Q: What surface of the target does this binder cover?

A: The target is a probable deoxycytidylate deaminase. The binder lies against a largely hydrophobic helical surface edged with lysines, and reaches across to neighboring loops.

Q: Here is the target sequence: MTDNKEVMNIKDQKEIKKRDDVIGWDDLFMGIAFMAGTRSKDPCTQVGACIVDQHKRIVSVGYNGMPEGCHDDKFPWGKDPNDPLKNKHTFVCHAELNAILNRHGADIRGSTIFVSLFPCNQCAKLIIQSGLKEIVYYCDKHAEKPSTIASKMMLDAASIKYRVYVPEKKVILVDLAKKFVSLMTTSAEIEP

The starting design is a two-helix minibinder of 64 residues: SDDEDEIEIRRALFEILKGLVKILYRLERALRKTDDEKSRKIIEFLIDIVEDPIVAVFLELMSR

Computed backbone of the complex, before any changes:
């Protein structure tokens, strides 16, 4: 044991300490939700969700897409207002639904869901009934719609917390943006 | 149609993001090759400036 000698050397040299530039939990989990959304084949709206338990363990991930067995080539991705059978909203499963169902039997009661868009009223019902207790969202672009107002009414009544994601450290988001561009671009257009 | 407009908007935002990321890569390469302190400080400043719109456009794409 060299504790005494190491103490003297430490006084003359800078002690090795933990990093302070560690990404925060919110940035990590919302970043995972954003990346999950890149799996969505929806050409207009690509949403991801990430469910995290009370011990900061990731339980599941989901993104919006057609139900299992409903092939993407056979179901509509448009939004025909006059024909529900040519409207994606009739068929598509939201990221929240898929994340909750993708838990593979894990107990998610008391867990937090990270999602890029504020949940619609149908997803709010699923969140409540699944036992989730907190929602972290990035964008609430439909705040005026009755469906979003209904979501907040139900979530408030059920004592479900919801709060806006505010990016704290941009390094992970910059890295995710670089990866996203690389994924969506041929290698010939992006040369390091 | 509204769907076609949304797809075009996403494409435009993606092209903007792609351009910004390309600029960032060039700045990072220049930083690796530059030893002069004055030049390094200028490049680091430009990297910081470019990173903010990269994040903003990326988040816009992720939340549409």
């Amino acid at each position: 044991m060299t504790d005494n000698k190491e103490v003297m050397n430490i006084k003359d040299q800078k002690e090795i300490k933990k990093r302070d530039d560690v990404i925060g939990w919110d940035d990590l989990f919302m970043g995972i939700a954003f990346m999950a959304g890149t799996r969505s084949k929806d050409p207009c709206t690509q949403v991801g969700a990430c469910i995290v338990d009370q011990h900061k363990r990731i339980v599941s991930v989901g993104y919006n897409g057609m139900p299992e067995g409903c092939h993407d080539d056979k179901f509509p991705w448009g939004k025909d207002p006059n024909d529900p059978l040519k409207n994606k909203h009739t068929f598509v499963c939201h990221a929240e639904l898929n994340a909750i169902l993708n838990r593979h039997g894990a107990d998610i009661r008391g867990s937090t869901i990270f999602v890029s868009l504020f949940p619609c009223n149908q997803c709010a019902k699923l969140i409540i009934q699944s036992g989730l207790k907190e929602i972290v969202y990035y964008c609430d672009k439909h705040a005026e719609k009755p469906s979003t107002i209904a979501s907040k009414m139900m979530l408030d009544a059920a004592s479900i917390k919801y709060r806006v994601y505010v990016p704290e450290k941009k390094v992970i988001l910059v890295d995710l943006a670089k990866k996203f561009v690389s994924l969506m671009t041929t290698s010939a257009e992006i040369e390091p | 149609s509204d769907d076609e407009d949304e797809i075009e908007i996403r494409r435009a935002l993606f092209e903007i993001l792609k351009g910004l990321v390309k600029i960032l890569y060039r700045l990072e390469r220049a930083l690796r090759k530059t030893d002069d302190e004055k030049s390094r400080k200028i490049i680091e400043f430009l990297i910081d400036i470019v990173e903010d719109p990269i994040v903003a456009v990326f988040l816009e794409l992720m939340s549409r």

How are its variants judged?

A: Structures and outcomes alike are computed rather than measured, with each effect resting on how a prediction model scores the interface. Every edit is to the binder, and each variant is compared with the parent, the best design up to that point.

Q: What happens with F14->R, F58->M and S63->T?

A: Predicted affinity decreases sharply. In the parent, F14 and F58 both rest against target F180, while S63 meets target Y138 and C139. The variant cannot be placed reliably. Losing both rings and bringing a charge to a hydrophobic patch is a plausible cause.

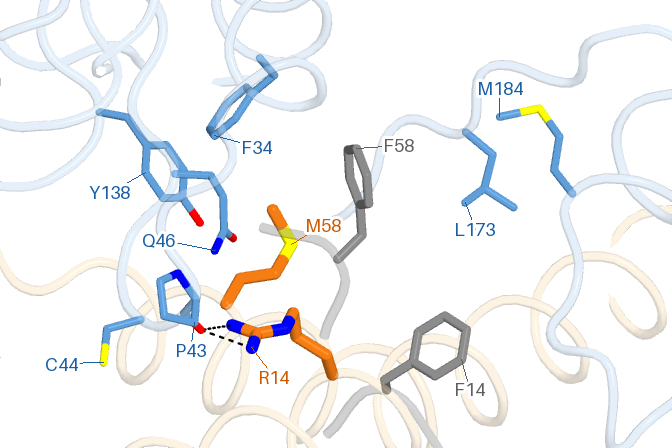
F14->R and F58->M near target F34, Y138 and M184, with old side chains gray, new ones orange and target residues blue. These views use one predicted model apiece and draw its polar contacts as dashes; the discussion ignores those that don't recur across predictions.

Q: What about L24->Y, E51->Y and F58->Y?

A: This is a much poorer predicted binder, with no dependable pose. The parent's L24 touches target K178, E51 forms a salt bridge with target K170, and F58 lies against target L176, A177 and F180. A hydroxyl may fit badly among those nonpolar residues, although any of the tyrosines could be responsible.

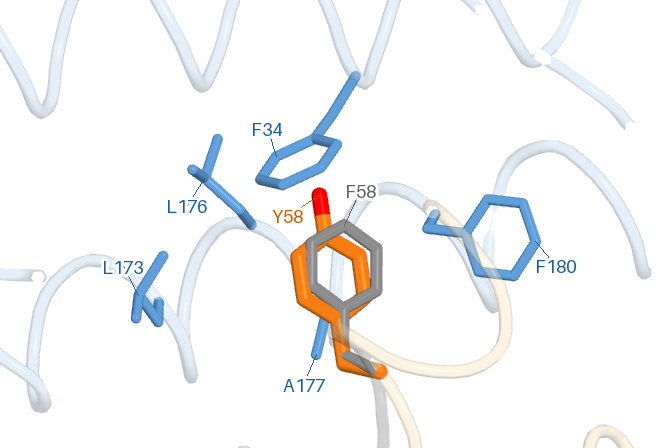
F58->Y beside target L176, A177 and F180.

Q: And I7->W, F14->Y and K18->F?

A: The modelled interface deteriorates badly, leaving the binder's position uncertain. In the parent, I7 touches target P43, F14 and K18 share target V181, and K18 pairs with target E189. The larger side chains may crowd this face, and phenylalanine cannot keep the salt bridge.

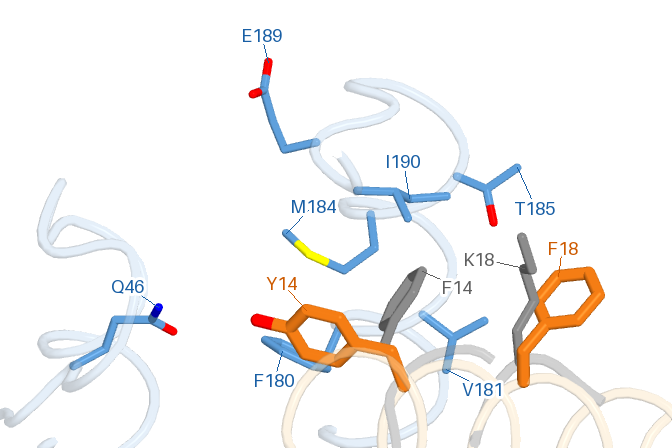
F14->Y and K18->F near target V181, M184 and E189.

Q: How do D3->K, R10->L and E28->Q fare?

A: The variant is far inferior by the score and has no trustworthy placement. The parent's D3 and E28 form salt bridges with target K79 and K178 respectively, and R10 hydrogen-bonds to target Q46. All those binder groups are replaced, and the new lysine may repel target K79.

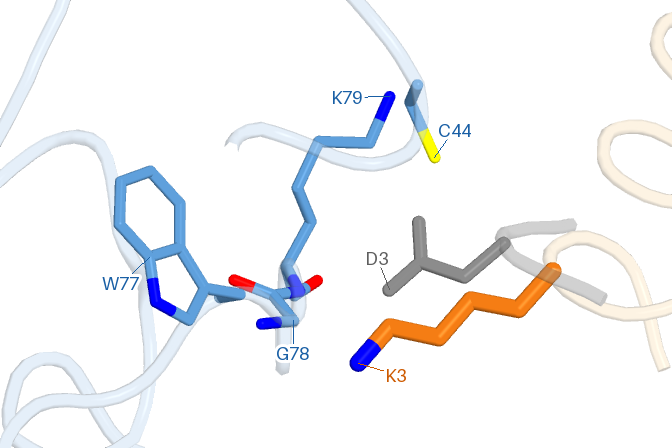
D3->K near target G78 and K79, with the variant laid onto the parent's pose.

Q: What follows from I7->V, L20->K and Y25->E?

A: Predicted affinity decreases steeply, and no clear pose emerges. The parent's I7 and Y25 lean on target P43 and K178 respectively. L20 has no steady target contact, so a lysine there might instead disturb the binder's own packing.

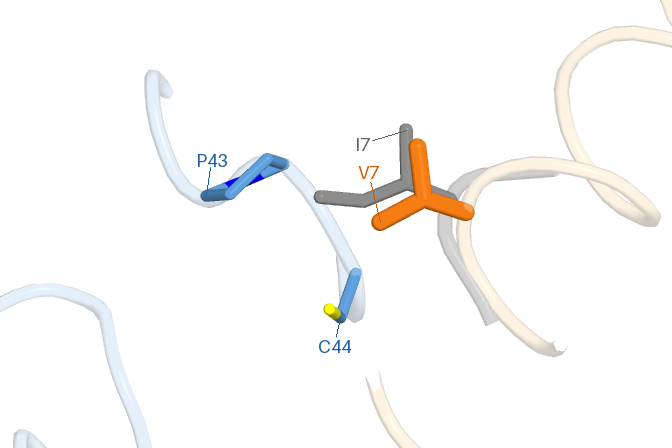
I7->V near target P43 and C44, with the variant superposed on the parent's pose.

Q: What do S39->D, E51->M and L59->H do?

A: Predicted affinity increases, and this variant becomes the parent. M51 gives up the salt bridge to target K170 but still lies against that lysine and target V174, a setting suited to a flexible nonpolar chain. Where L59 touched target F34, Y138 and L173, H59 concentrates on Y138 and adds a hydrogen bond to it. D39 makes no regular contact. Elsewhere, binder F58 gains target F34 and binder M62 gains target Y138, while binder D48 loses a backbone hydrogen bond to K170. No single edit can be credited.

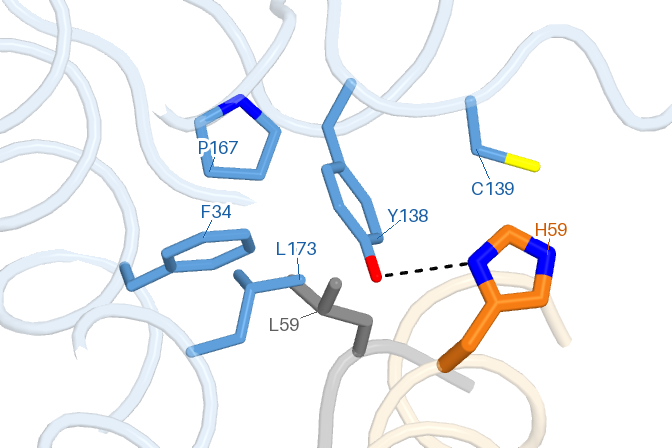
L59->H beside target F34, Y138 and L173.

Q: What about D35->S, I43->L and D48->N?

A: Predicted affinity is essentially unchanged, so the parent stays. Binder positions 35 and 43 do not engage the target before or after. N48 only grazes target K170, where D48 made a salt bridge, suggesting that this bridge is dispensable here.

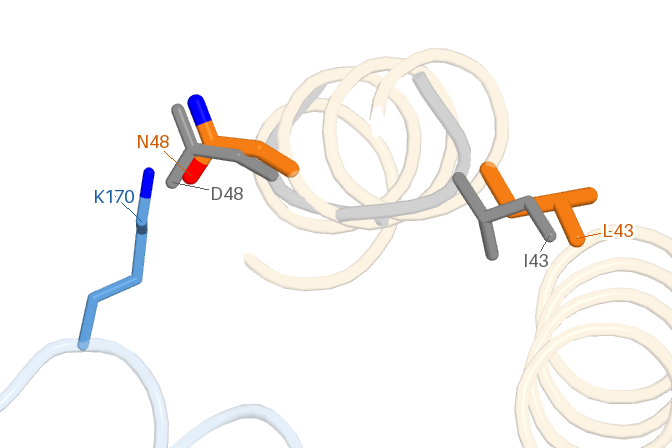
D48->N and I43->L, shown with target K170.

Q: And R10->V with V21->M?

A: The modelled interface improves, and both edits carry forward. V10 stays against target C44 but loses arginine's hydrogen bonds to target Q46 and the C44 backbone. M21 keeps valine's contacts with target K178 and V181 and also reaches A177, so its length may fill the space better. Binder F58 shifts from target L176 toward Y138 and L173, and binder M51 adds target V171.

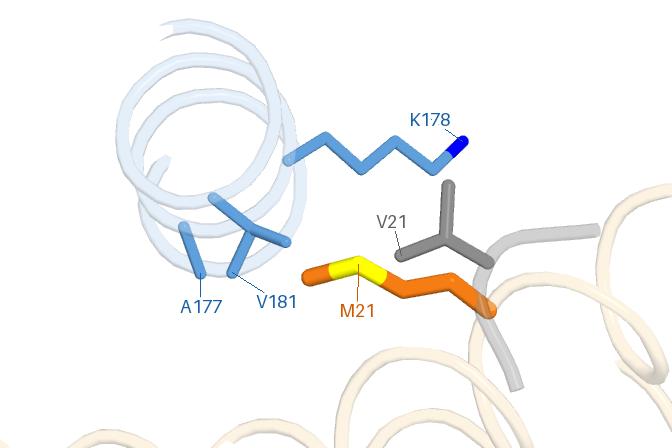
V21->M against target A177, K178 and V181.

Q: How does the variant with K18->Q, F58->S and M62->F compare?

A: It is a far poorer predicted binder, and its placement is unresolved. The parent's F58 nestles among target F34, Y138, L173, A177 and F180, with M62 sharing the aromatic partners and K18 touching target V181. Serine probably leaves a hollow that a rigid ring at binder position 62 cannot fill.

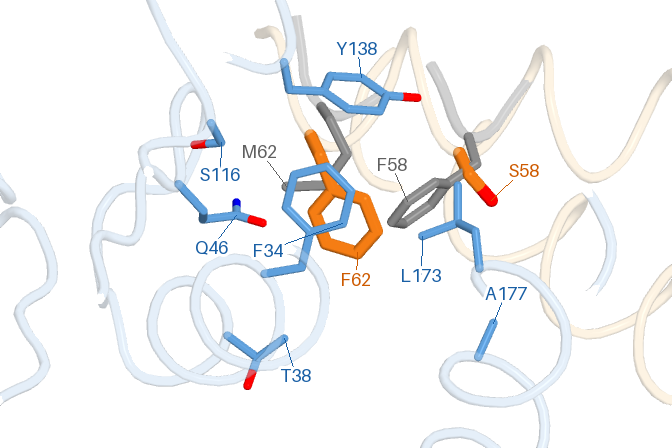
M62->F and F58->S near target F34, Y138 and L173.

Q: What comes of V10->I, K18->A and D48->S?

A: Predicted affinity decreases greatly. I10 still touches target C44, but A18 loses target V181, and S48 loses the salt bridge and backbone hydrogen bond to target K170. Since asparagine was tolerated at binder position 48, the shortening of K18 may matter more, though it is not isolated.

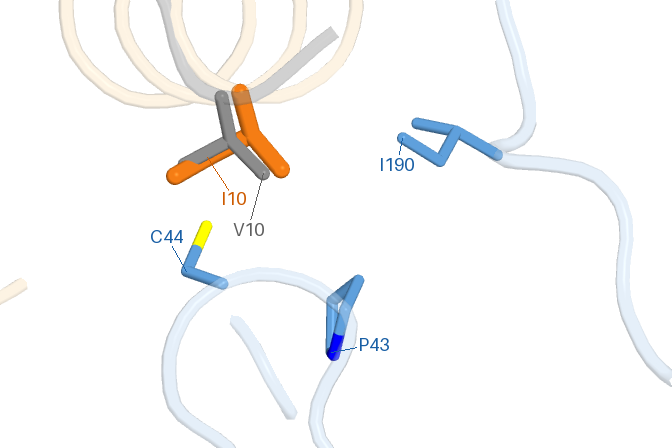
V10->I beside target P43 and C44.

Q: What about R11->L, E28->A and F58->H?

A: By the score it is markedly inferior, with no reliable pose. The parent's R11 has no steady partner on the target, whereas E28 pairs with target K178. Alanine cannot make that bridge, and the smaller, more polar histidine may suit the hydrophobic surroundings of binder F58 poorly.

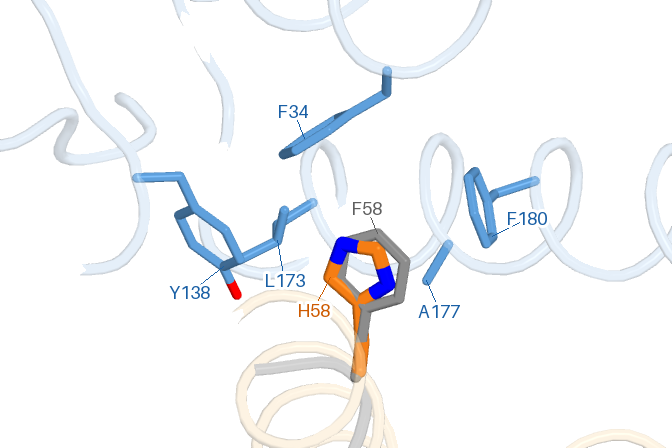
F58->H among target F34, Y138 and F180, with the variant laid onto the parent's pose.

Q: And I7->W with F14->I?

A: The two designs score about level, and the parent is kept. W7 only brushes target P43 and C44, much as I7 brushed C44. I14 keeps target M184 but loses V181 and T185, which suggests that a hydrophobic side chain without a ring can serve here.

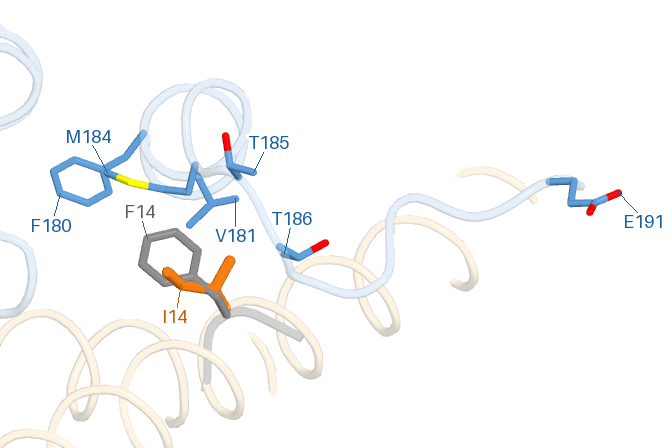
F14->I near target V181, M184 and T185.

Q: What is the effect of R11->K, L20->K and M51->E?

A: The modelled interface deteriorates severely, and the new contacts cannot be read with confidence. The parent's M51 covers target K170, V171 and V174, while R11 and L20 make no lasting contact. Glutamate at binder position 51 allowed a pose in the starting design, whereas both variants with L20->K lack one, so suspicion falls on that lysine.

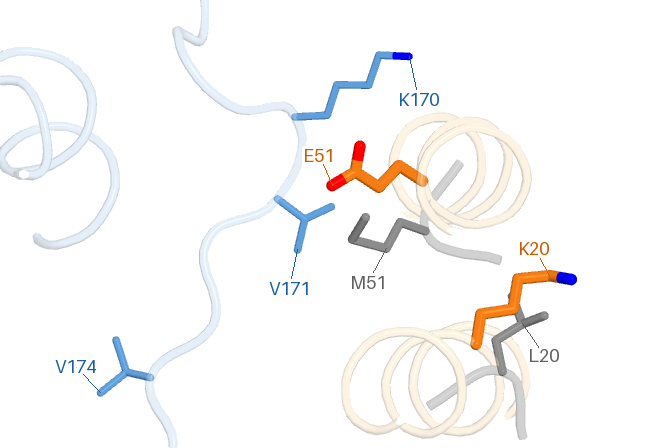
M51->E and L20->K, shown with target K170, V171 and V174.

Q: What happens with M21->V and H59->L?

A: Restoring these starting residues gives a much poorer predicted binder. V21 keeps target K178 but loses A177 and V181, and L59 trades target C139 for F34 while staying on Y138. Binder F58 also slips from target F34, Y138 and L173 toward L176, so M21, H59 or both may help seat that ring.

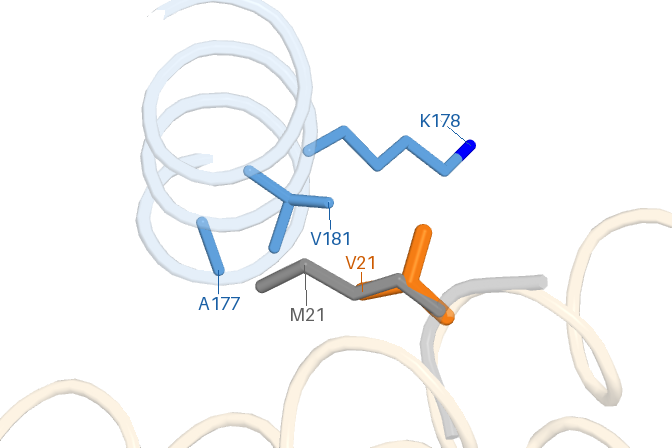
M21->V beside target A177, K178 and V181.

Q: How about D36->S, I43->L and P53->G?

A: This variant is superior by the score and becomes the parent. None of these positions steadily touches the target before or after, so contacts do not explain the gain. Removing a proline might relax the binder's second helix, but that is conjecture.

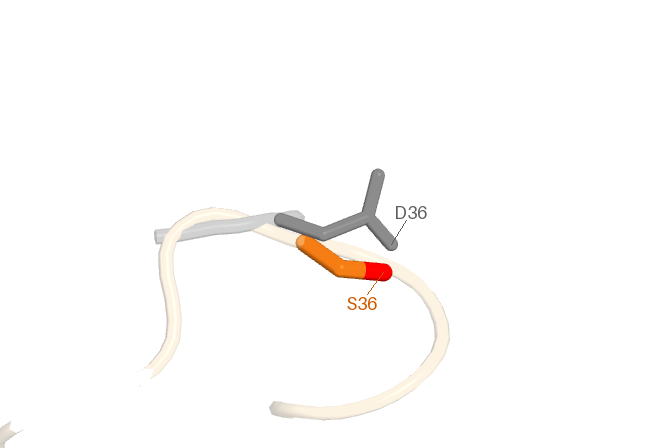
D36->S, with the old binder laid onto the new pose and no target residue near enough to draw.

Q: What do I7->M, M21->I and D52->W give?

A: Predicted affinity decreases substantially. M7 adds target C44 to its contact with P43, but I21 loses target A177 while keeping K178 and V181. W52 rests on target K170 in place of a salt bridge. The lost charge pair or the shorter reach of branched isoleucine could be the cost.

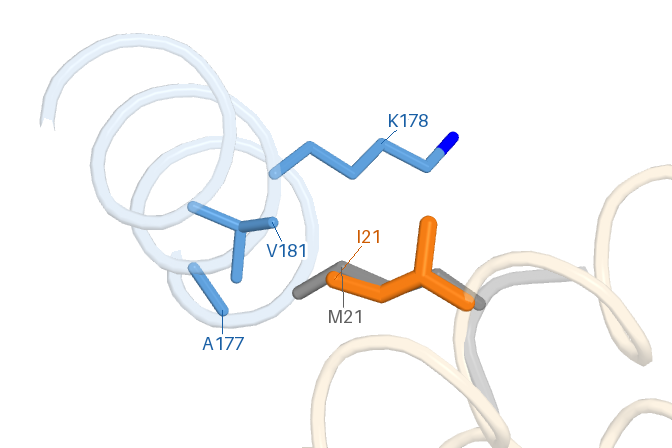
M21->I next to target A177, K178 and V181.

Q: And E6->Y, K18->I and S63->N?

A: The result is far inferior by the score. Binder position 6 moves from target C44 to K79, I18 keeps target V181 but loses T185, and binder F14 loses target F180. N63 stays on target C139 and K141 and adds a hydrogen bond to the K141 backbone, which apparently does not compensate.

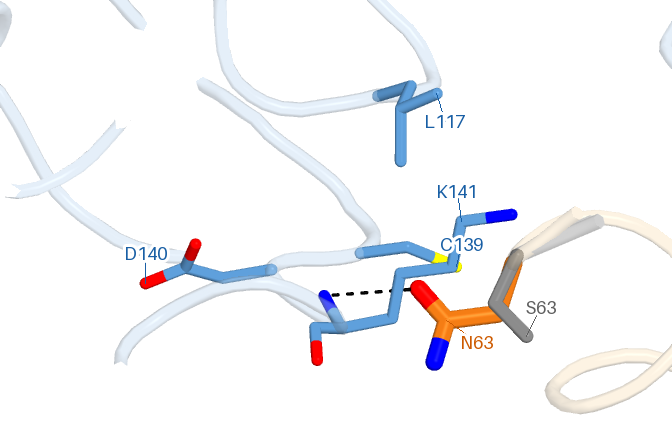
S63->N near target C139, D140 and K141.

Q: Which design is best overall?

A: It is the one carrying R10->V, V21->M, D36->S, S39->D, I43->L, E51->M, P53->G and L59->H. It is a far better predicted binder than the start, with a confidently modelled interface.

Its sequence is: SDDEDEIEIVRALFEILKGLMKILYRLERALRKTDSEKDRKILEFLIDIVMDGIVAVFHELMSR

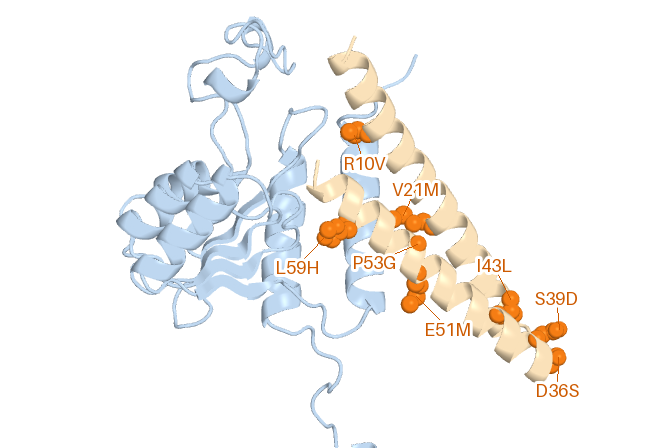
The whole final complex, with the target pale blue, the binder pale orange and side chains that differ from the start as orange spheres.

Q: What does this target want from a binder?

A: The predictions favor hydrophobic coverage of its helical surface. Binder F58 sits among target F34, Y138, L173, A177 and F180, supported by binder M62 and H59 around Y138. Flexible methionines are favored at binder position 21, reaching target A177, and at 51, against target V174. Binder position 14 appears to accept phenylalanine or isoleucine, and binder K18 lies along target V181 and T185. At the edges, binder V10 suffices against target C44, and binder D48 and D52 pair with target K170, although D48 seems less essential.

The predictions disfavor variants that replace binder F58 or K18, put a branched residue at 21, or add positive charge at 14 or 20. Because the edits come in groups, each of these preferences remains an inference.